# Binding a hydrophobic patch with a basic rim on a YbaK domain

How do you cover a greasy patch that is ringed by arginines and lysines and interrupted by exposed backbone? A binder has to bury the hydrophobic surface without leaving those polar groups short of partners. The target here is a YbaK/aminoacyl-tRNA synthetase-associated domain-containing protein from Nitrososphaerota, and a 68-residue minibinder meets it with two helices and their connecting loop.

Target: MPGVDEVRRFIEEHGLDARILEFDEPVKTVEEAARRSGADPSEIVKTMILIADDRPVAAMIQGDKRIDLGKLRRVLEVNYVRLARPSEVLKLLGVGIGAISPLLNSTKRIRCVMDERILRKNTVLAGGGSEKTLILVKPRDLAEILKPEIADISKA

Starting binder: SANAALAERLYDELFDWMQDHYGGLDFPLPSDEAYELMDLIEEIMDADEEEAEELYREIERRMERMMR

Co-folded model of the target and the binder:
Amino acid sequence: MPGVDEVRRFIEEHGLDARILEFDEPVKTVEEAARRSGADPSEIVKTMILIADDRPVAAMIQGDKRIDLGKLRRVLEVNYVRLARPSEVLKLLGVGIGAISPLLNSTKRIRCVMDERILRKNTVLAGGGSEKTLILVKPRDLAEILKPEIADISKA
Amino acid sequence: SANAALAERLYDELFDWMQDHYGGLDFPLPSDEAYELMDLIEEIMDADEEEAEELYREIERRMERMMR
């Protein structure tokens, strides 16, 4: 699992207070992740790869929330935002949809926006680099690593 | 531009619908039709005025059918 190996190496090399959770079944959806981990959807972080005026952006939002594209365009100061295609994700990150993690080297190089509500949690679950892997991590540590723009990007 | 505004309006509606119907952690997991609609919306950006209006109407009809 190249994606998981990369995430594990990062955690070890930086002494990060994070845990890799490996499952026997896929955890590709918020529902699957919540059910298998026991976490509430508000404690699960979605990492969506978008294209904003031809540049990649990673947007992070809670599992029980939706991105408001109007707010996102305003925060990014761009005219147009769309979802990245599966082929674009693979090219940018070296992993497919379902295997994205905020701790992949390529994700850390992308402009990142994090919804402010994520920082209100003590710990969160995010993608771990494979379809069967999550990471348990402190949101403050993610913010220190990714240095995201922190803003309200959620629909009311 | 007028074309950008049309594309934005359509895409915002499609994106809202996709968020309601796909629950992936690293969104998106859209259907083939959703990807096709994204392609058509993107074509609006490069179209002349008449072509953009035709695309807008066609996309709107397809989205209405898909969203039912």

Every structure and every shift in binding below comes from computation, with no experimental check.

Each round modifies the incumbent, meaning the best design so far. Replaced residues belong to the binder, and the partners they touch belong to the target.

## Helix 1 and the neighbouring loop and helix 2 contacts

Round 1 combines F15N and D26S. Phe15 in helix 1 sits against Ile67, Leu69 and Leu83, while Asp26 in the loop hydrogen-bonds to the backbone of Gly98, Ala99 and Ile100. The pair is predicted to weaken binding sharply. Asn15 bonds to the Leu83 backbone but leaves Ile67, and Ser26 drops the aspartate's bonds. Putting an amide on a hydrophobic patch probably contributes.

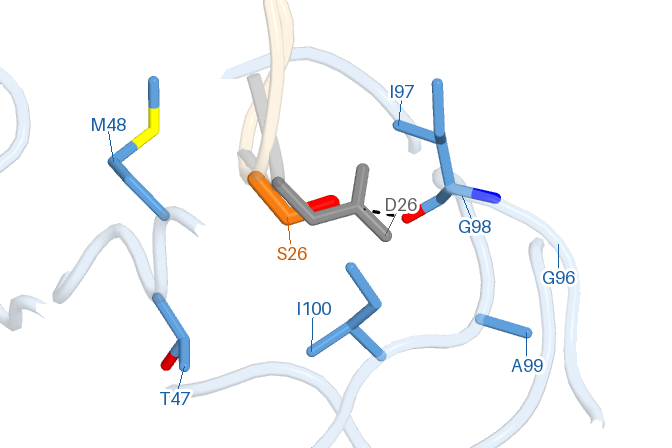
D26S near target Gly98, Ala99 and Ile100, with the old side chain gray, the new one orange and target residues blue. These views use one predicted model apiece and draw its polar contacts as dashes; the discussion ignores those that don't recur across predictions.

Round 2 tries L25F and E42K. Loop residue Leu25 lies along Lys28 to Val30 and Ala33, and Glu42 in helix 2 pairs with Arg82 and Arg85. Predicted binding weakens. Phe25 turns toward Ile44 and Leu134, losing a backbone bond to Thr47, while Lys42 only touches Tyr80. Either the altered loop fit or the charge reversal could be responsible.

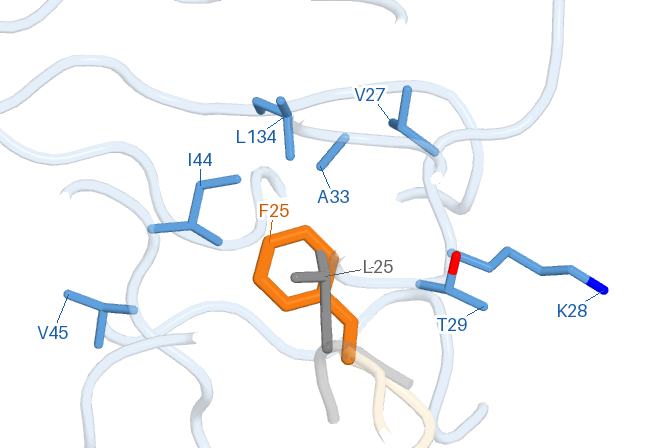
L25F among target Lys28, Ile44 and Leu134.

Round 3 brings Y11F and D39E. Tyr11 contacts Leu69 and Arg82 and bonds to the Leu83 backbone, while Asp39 pairs with Arg85. Modelled binding is essentially unchanged, so the incumbent stays. Phe11 covers Leu69 and Val81 to Leu83, and Glu39 keeps the salt bridge, suggesting that the tyrosine hydroxyl is dispensable.

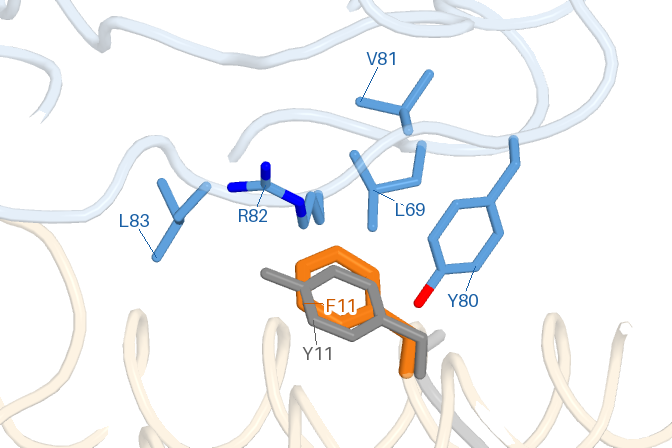
Y11F beside target Leu69, Val81, Arg82 and Leu83.

In round 4, D16Y accompanies L25F. Asp16 forms a salt bridge with Lys155, and Leu25 lines the Lys28 loop. Together they are predicted to weaken binding. Tyr16 trades the bridge for a bond to the Leu69 backbone, and Phe25 again turns toward Ile44 and Leu134. The repeat casts suspicion on Phe25 without isolating it.

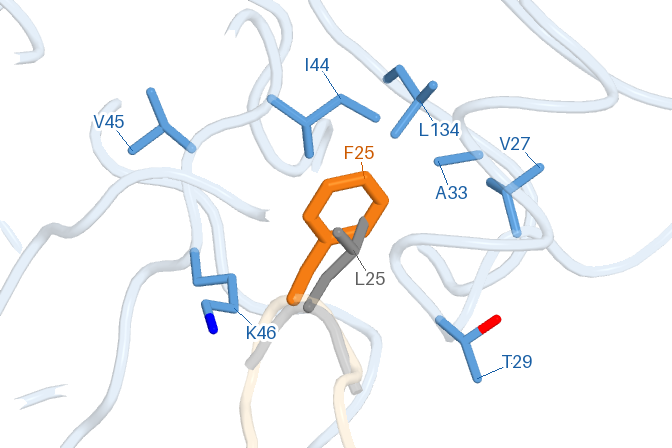
L25F with target Thr29, Ala33, Ile44 and Leu134.

Round 5 makes F15Y and E42Q, changing the ring on the Leu69 patch and the acid between Arg82 and Arg85. Binding is expected to weaken. Tyr15 keeps the same partners, but Gln42 merely grazes Arg82. Lost charge pairing or the cost of burying a hydroxyl could explain it.

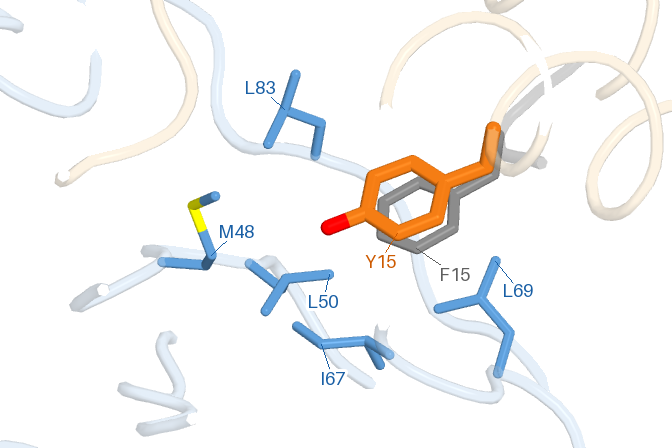
F15Y against target Ile67, Leu69 and Leu83.

Round 6 revisits that patch and those arginines with F15L and E42R. The prediction is weaker binding. Leu15 no longer reaches Leu83, and Arg42 bonds to Tyr80 but brings positive charge close to Arg82. Thinner coverage and repulsion are both plausible costs.

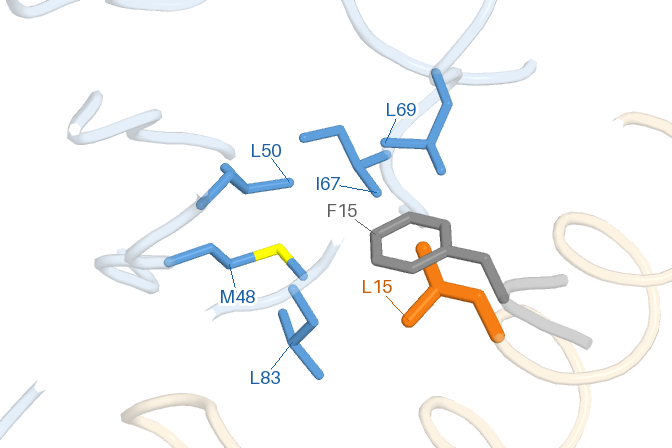
F15L facing target Ile67, Leu69 and Leu83.

## The loop and the rim along helix 1

Round 7 tests G24T and L29N in the loop. Gly24 skims Lys28, Thr29 and Lys46, and Leu29 rests on Ile97. Predicted binding holds level, and neither replacement is kept. Thr24 meets Lys28 while Asn29 has no lasting partner, so the effects may be small or may cancel.

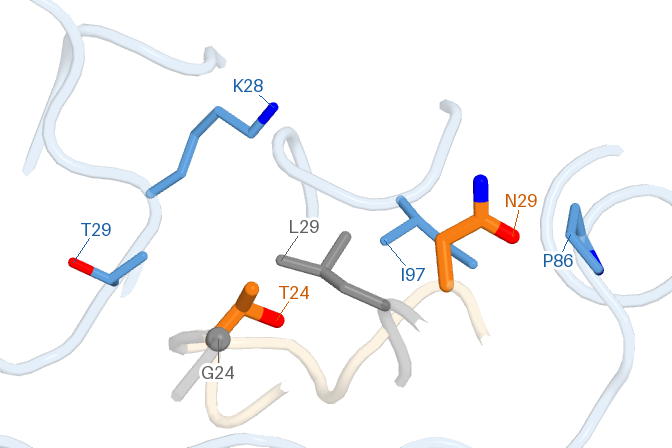
G24T and L29N with target Lys28, Thr29 and Ile97.

Round 8 introduces Y11R and Q19N. Tyr11 spans Leu69 and Arg82, and Gln19 lies against Arg66 and Ile67, bonding to the latter's backbone. This is predicted to weaken binding. Arg11 leaves Leu69 and sits beside Arg82, which likely repels it. The shorter Asn19 retains the backbone bond but loses its packing against Ile67.

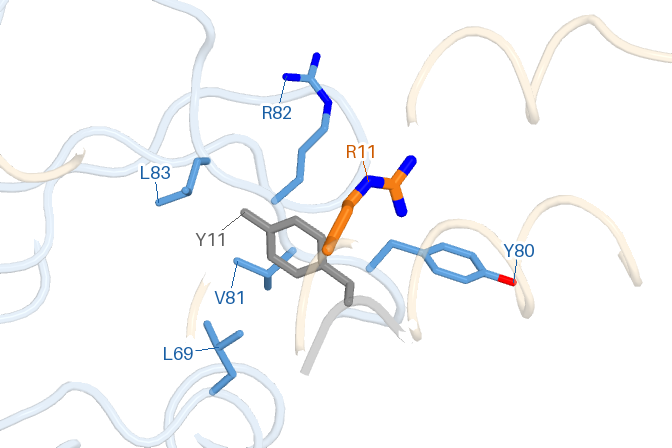
Y11R near target Leu69 and Arg82.

Round 9 pairs A7R with D20F. Ala7 has no regular partner, whereas Asp20 bridges to Arg66. Computed binding barely moves, and the incumbent stands. Arg7 reaches Tyr80 and Phe20 hardly engages Arg66, but binder Asp16 picks up that arginine, perhaps compensating.

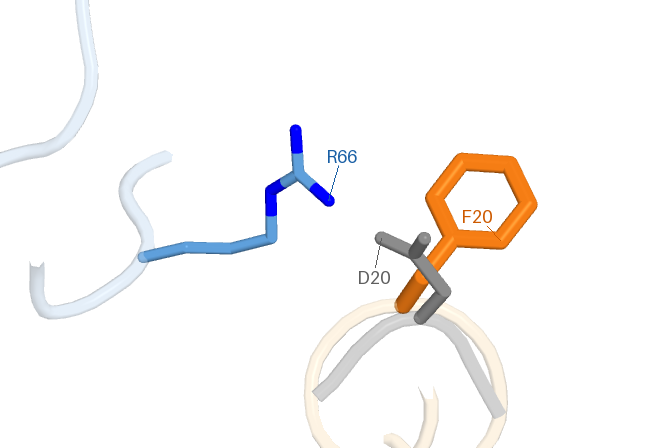
D20F beside target Arg66.

Round 10 applies E8W, D16W and G23Y. Glu8 and Asp16 pair with Arg73 and Lys155 respectively, and Gly23 bonds backbone to backbone with Val30. Modelled binding weakens. The tryptophans lie on the basic rim without salt bridges, and Tyr23 loses the Val30 bond. Added bulk apparently fails to repay those polar interactions.

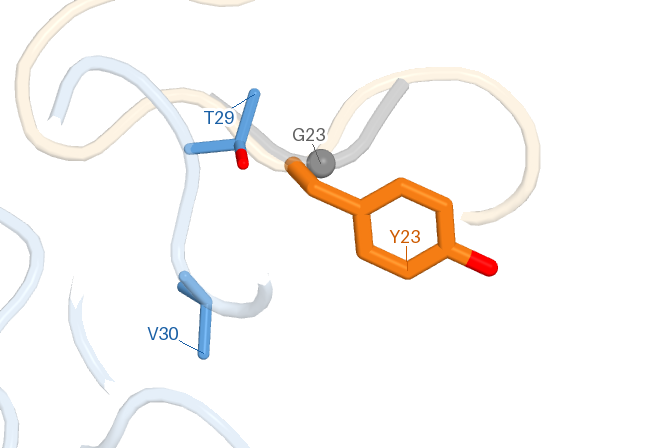
G23Y next to target Thr29 and Val30.

## The Tyr80 to Leu83 stretch and the loop contacts

Round 11 makes Y11I and M38Q. Tyr11 holds a hydrogen bond to the Leu83 backbone, and Met38 in helix 2 leans on the same leucine. The pair is predicted to strengthen binding and becomes the incumbent. Ile11 contacts Leu69 and Tyr80, while Gln38 takes over the Leu83 bond and adds a backbone hydrogen bond with Tyr80. Dividing the packing and hydrogen bonding between the helices may suit this strand better.

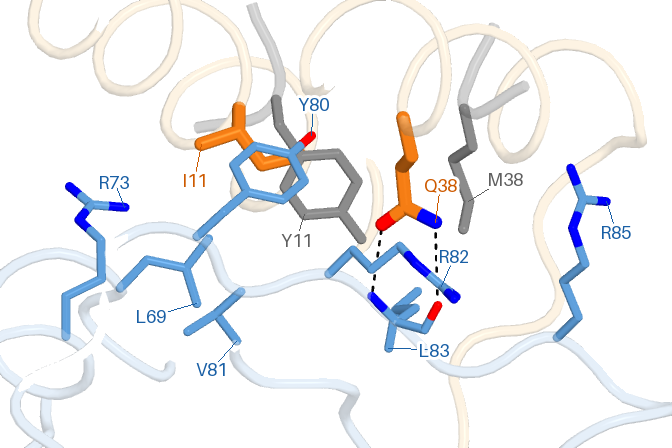
Y11I and M38Q around target Leu69, Tyr80, Arg82 and Leu83.

Round 12 combines Q19L, L25T and I41A. Gln19 bonds to Ile67, Leu25 follows the Lys28 loop, and Ile41 in helix 2 touches Tyr80. Predicted binding weakens greatly. The variant cannot be placed reliably on the target, so there are no contacts to explain why.

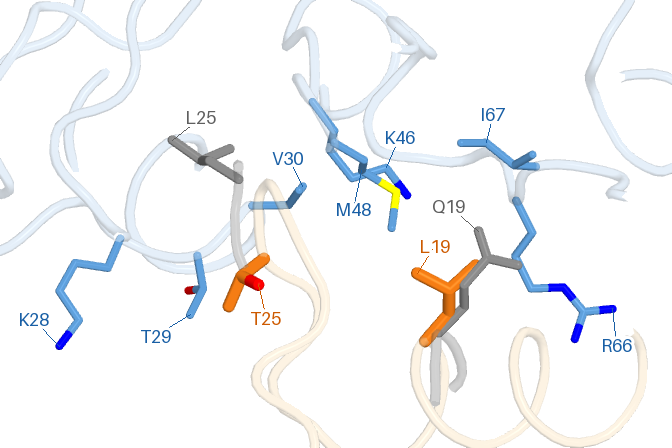
L25T and Q19L, laid onto the incumbent's pose, near target Lys28, Val30, Arg66 and Ile67.

Round 13 tries Q19I and G23Y, at positions bonded to the backbones of Ile67 and Val30 respectively. Much weaker binding is predicted. Ile19 moves to Met48, Tyr23 rests on Thr29, and those bonds disappear. Isoleucine's side chain cannot hydrogen-bond, and tyrosine may resist a turn that glycine allows.

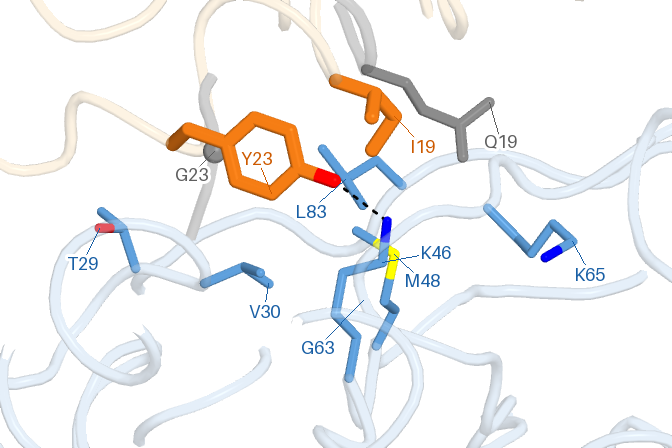
Q19I and G23Y with target Thr29, Val30 and Met48.

Round 14 makes I11M and Q38M. Ile11 touches Leu69 and Tyr80, and Gln38 bonds to Tyr80 and Leu83. Binding is computed to weaken. Met11 leaves Leu69, and Met38 keeps the packing but loses the hydrogen bonds. That supports a role for the glutamine amide, although position 11 changes too.

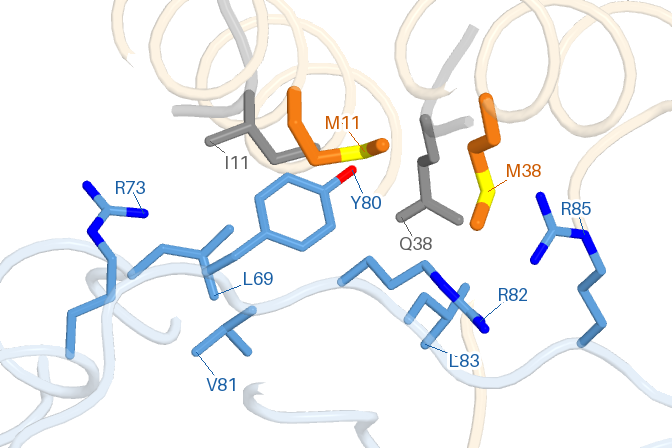
Q38M and I11M beside target Leu69, Tyr80 and Leu83.

Round 15 brings D26M, Y35L and E42W. Asp26 bonds to the Gly98 to Ile100 backbone, Tyr35 in helix 2 covers Arg85 and Pro86, and Glu42 pairs with Arg82. The set is predicted to weaken binding. Met26 only rests on Ile100, Leu35 loses Pro86, and Trp42 touches Tyr80 without a salt bridge. Any of these losses could matter.

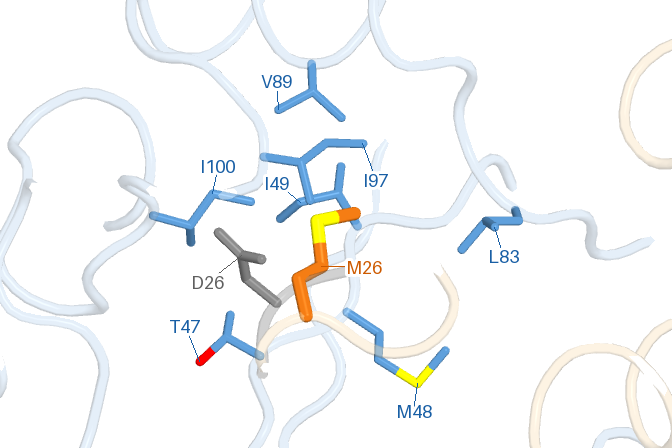
D26M near target Met48, Ile97 and Ile100.

Round 16 tests G24H and D26L. Gly24 only brushes the target, while Asp26 still bonds to the Gly98 to Ile100 backbone. Predicted binding strengthens, and both replacements enter the incumbent. The binder shifts: His24 takes over the Val30 backbone bond from binder Gly23, and Leu26 pairs its backbone with Lys28. This new register may explain why losing Asp26 is affordable here, unlike in rounds 1 and 15.

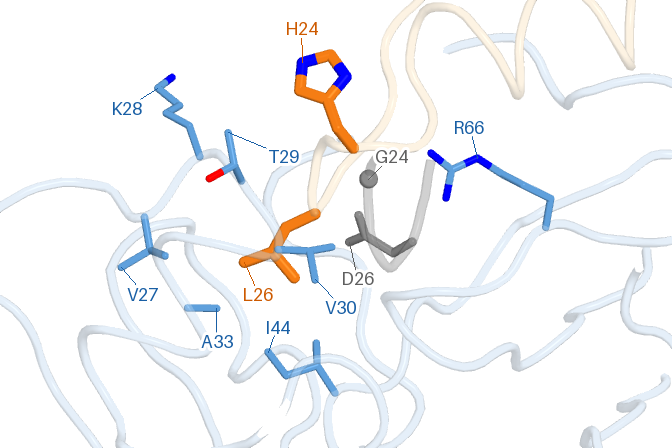
D26L and G24H by target Lys28, Thr29 and Val30, with the old binder laid onto the new pose.

## The Asn79 edge and the flanks of the patch

Round 17 applies A4L, E8V and M45L. Ala4 has no steady partner, Glu8 now touches Asn79 and has lost its Arg73 bridge, and Met45 sits on Tyr80. These are predicted to strengthen binding and are carried forward. Leu4 reaches Asn79, Val8 makes only glancing contact, and Leu45 stays on Tyr80. Binder Ala7 also gains Tyr80, and binder Phe15 and Met18 gain Leu83, suggesting that helix 1 seats more closely.

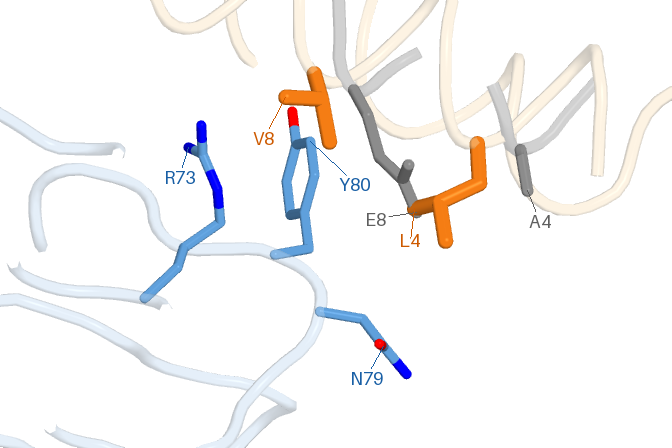
E8V and A4L near target Arg73, Asn79 and Tyr80.

Round 18 makes V8D, L25I and Y35Q. Val8 skims Arg73, Leu25 now only grazes the Lys28 loop, and Tyr35 covers Leu83, Arg85 and Pro86. Modelled binding weakens sharply. Asp8 gains an Arg73 bridge, but Gln35 keeps only Arg85, and Ile25 meets Thr29 as binder Leu26 loses it. Lost aromatic coverage or a branched residue disturbing the loop may outweigh the bridge.

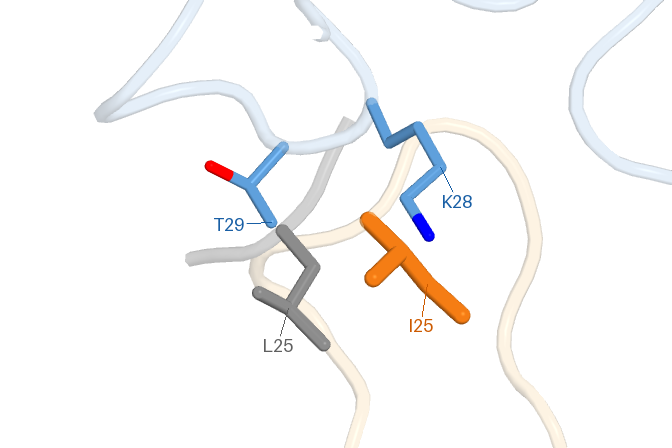
L25I beside target Lys28 and Thr29.

Round 19 combines D16L, Q19N and I41Y. Asp16 pairs with Lys155, Gln19 engages Arg66 and Ile67, and Ile41 scarcely reaches Tyr80. The prediction is far weaker binding. Leu16 moves to Leu69, Asn19 keeps the Ile67 bond, and Tyr41 meets Tyr80. Binder Leu4, Ala7 and Phe15 lose Asn79, Tyr80 and Leu50 respectively, so a displaced helix may compound the lost salt bridge.

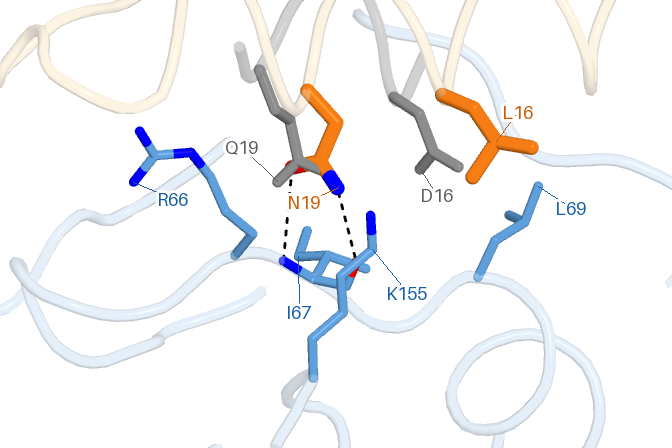
Q19N and D16L with target Arg66, Ile67, Leu69 and Lys155.

## The whole interface

The best design is the round 17 incumbent, carrying A4L, E8V, Y11I, G24H, D26L, M38Q and M45L. It is predicted to bind far more strongly than the start, with a confidently modelled interface.

Final binder: SANLALAVRLIDELFDWMQDHYGHLLFPLPSDEAYELQDLIEEILDADEEEAEELYREIERRMERMMR

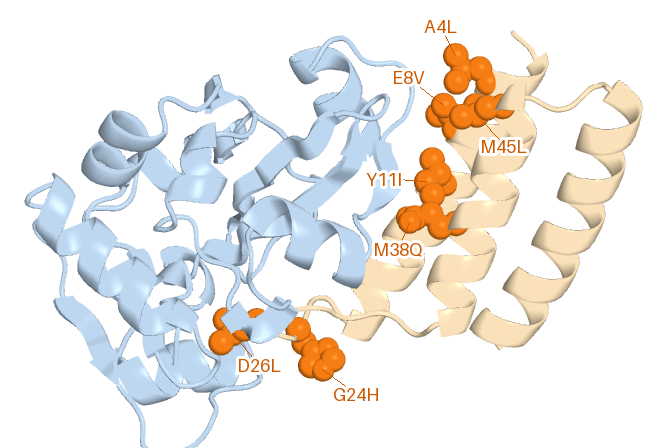
The final complex, with the target pale blue, the binder pale orange and side chains that differ from the start as orange spheres.

The predictions favor a hydrophobic centre, with binder Phe15 on target Leu50, Ile67, Leu69 and Leu83. Binder Leu4, Ile11 and Leu45 extend aliphatic coverage toward target Asn79 and Tyr80, and binder Tyr35 lays a ring over target Arg85 and Pro86. For exposed backbone, they favor glutamines at binder positions 19 and 38, plus a loop whose His24 and Leu26 pair with target Val30 and Lys28. Acids at binder positions 12, 16, 39 and 42 answer the basic rim, while the one at 20 looks more negotiable.

The predictions disfavor a small polar residue at binder position 15, positive charge beside target Arg82, and hydrophobic substitutes for binder Asp16 or Gln19. Every round that replaces binder Leu25 or Glu42 is also predicted to weaken binding. Because the replacements always come in groups, these preferences are firmer for the combinations than for any single side chain.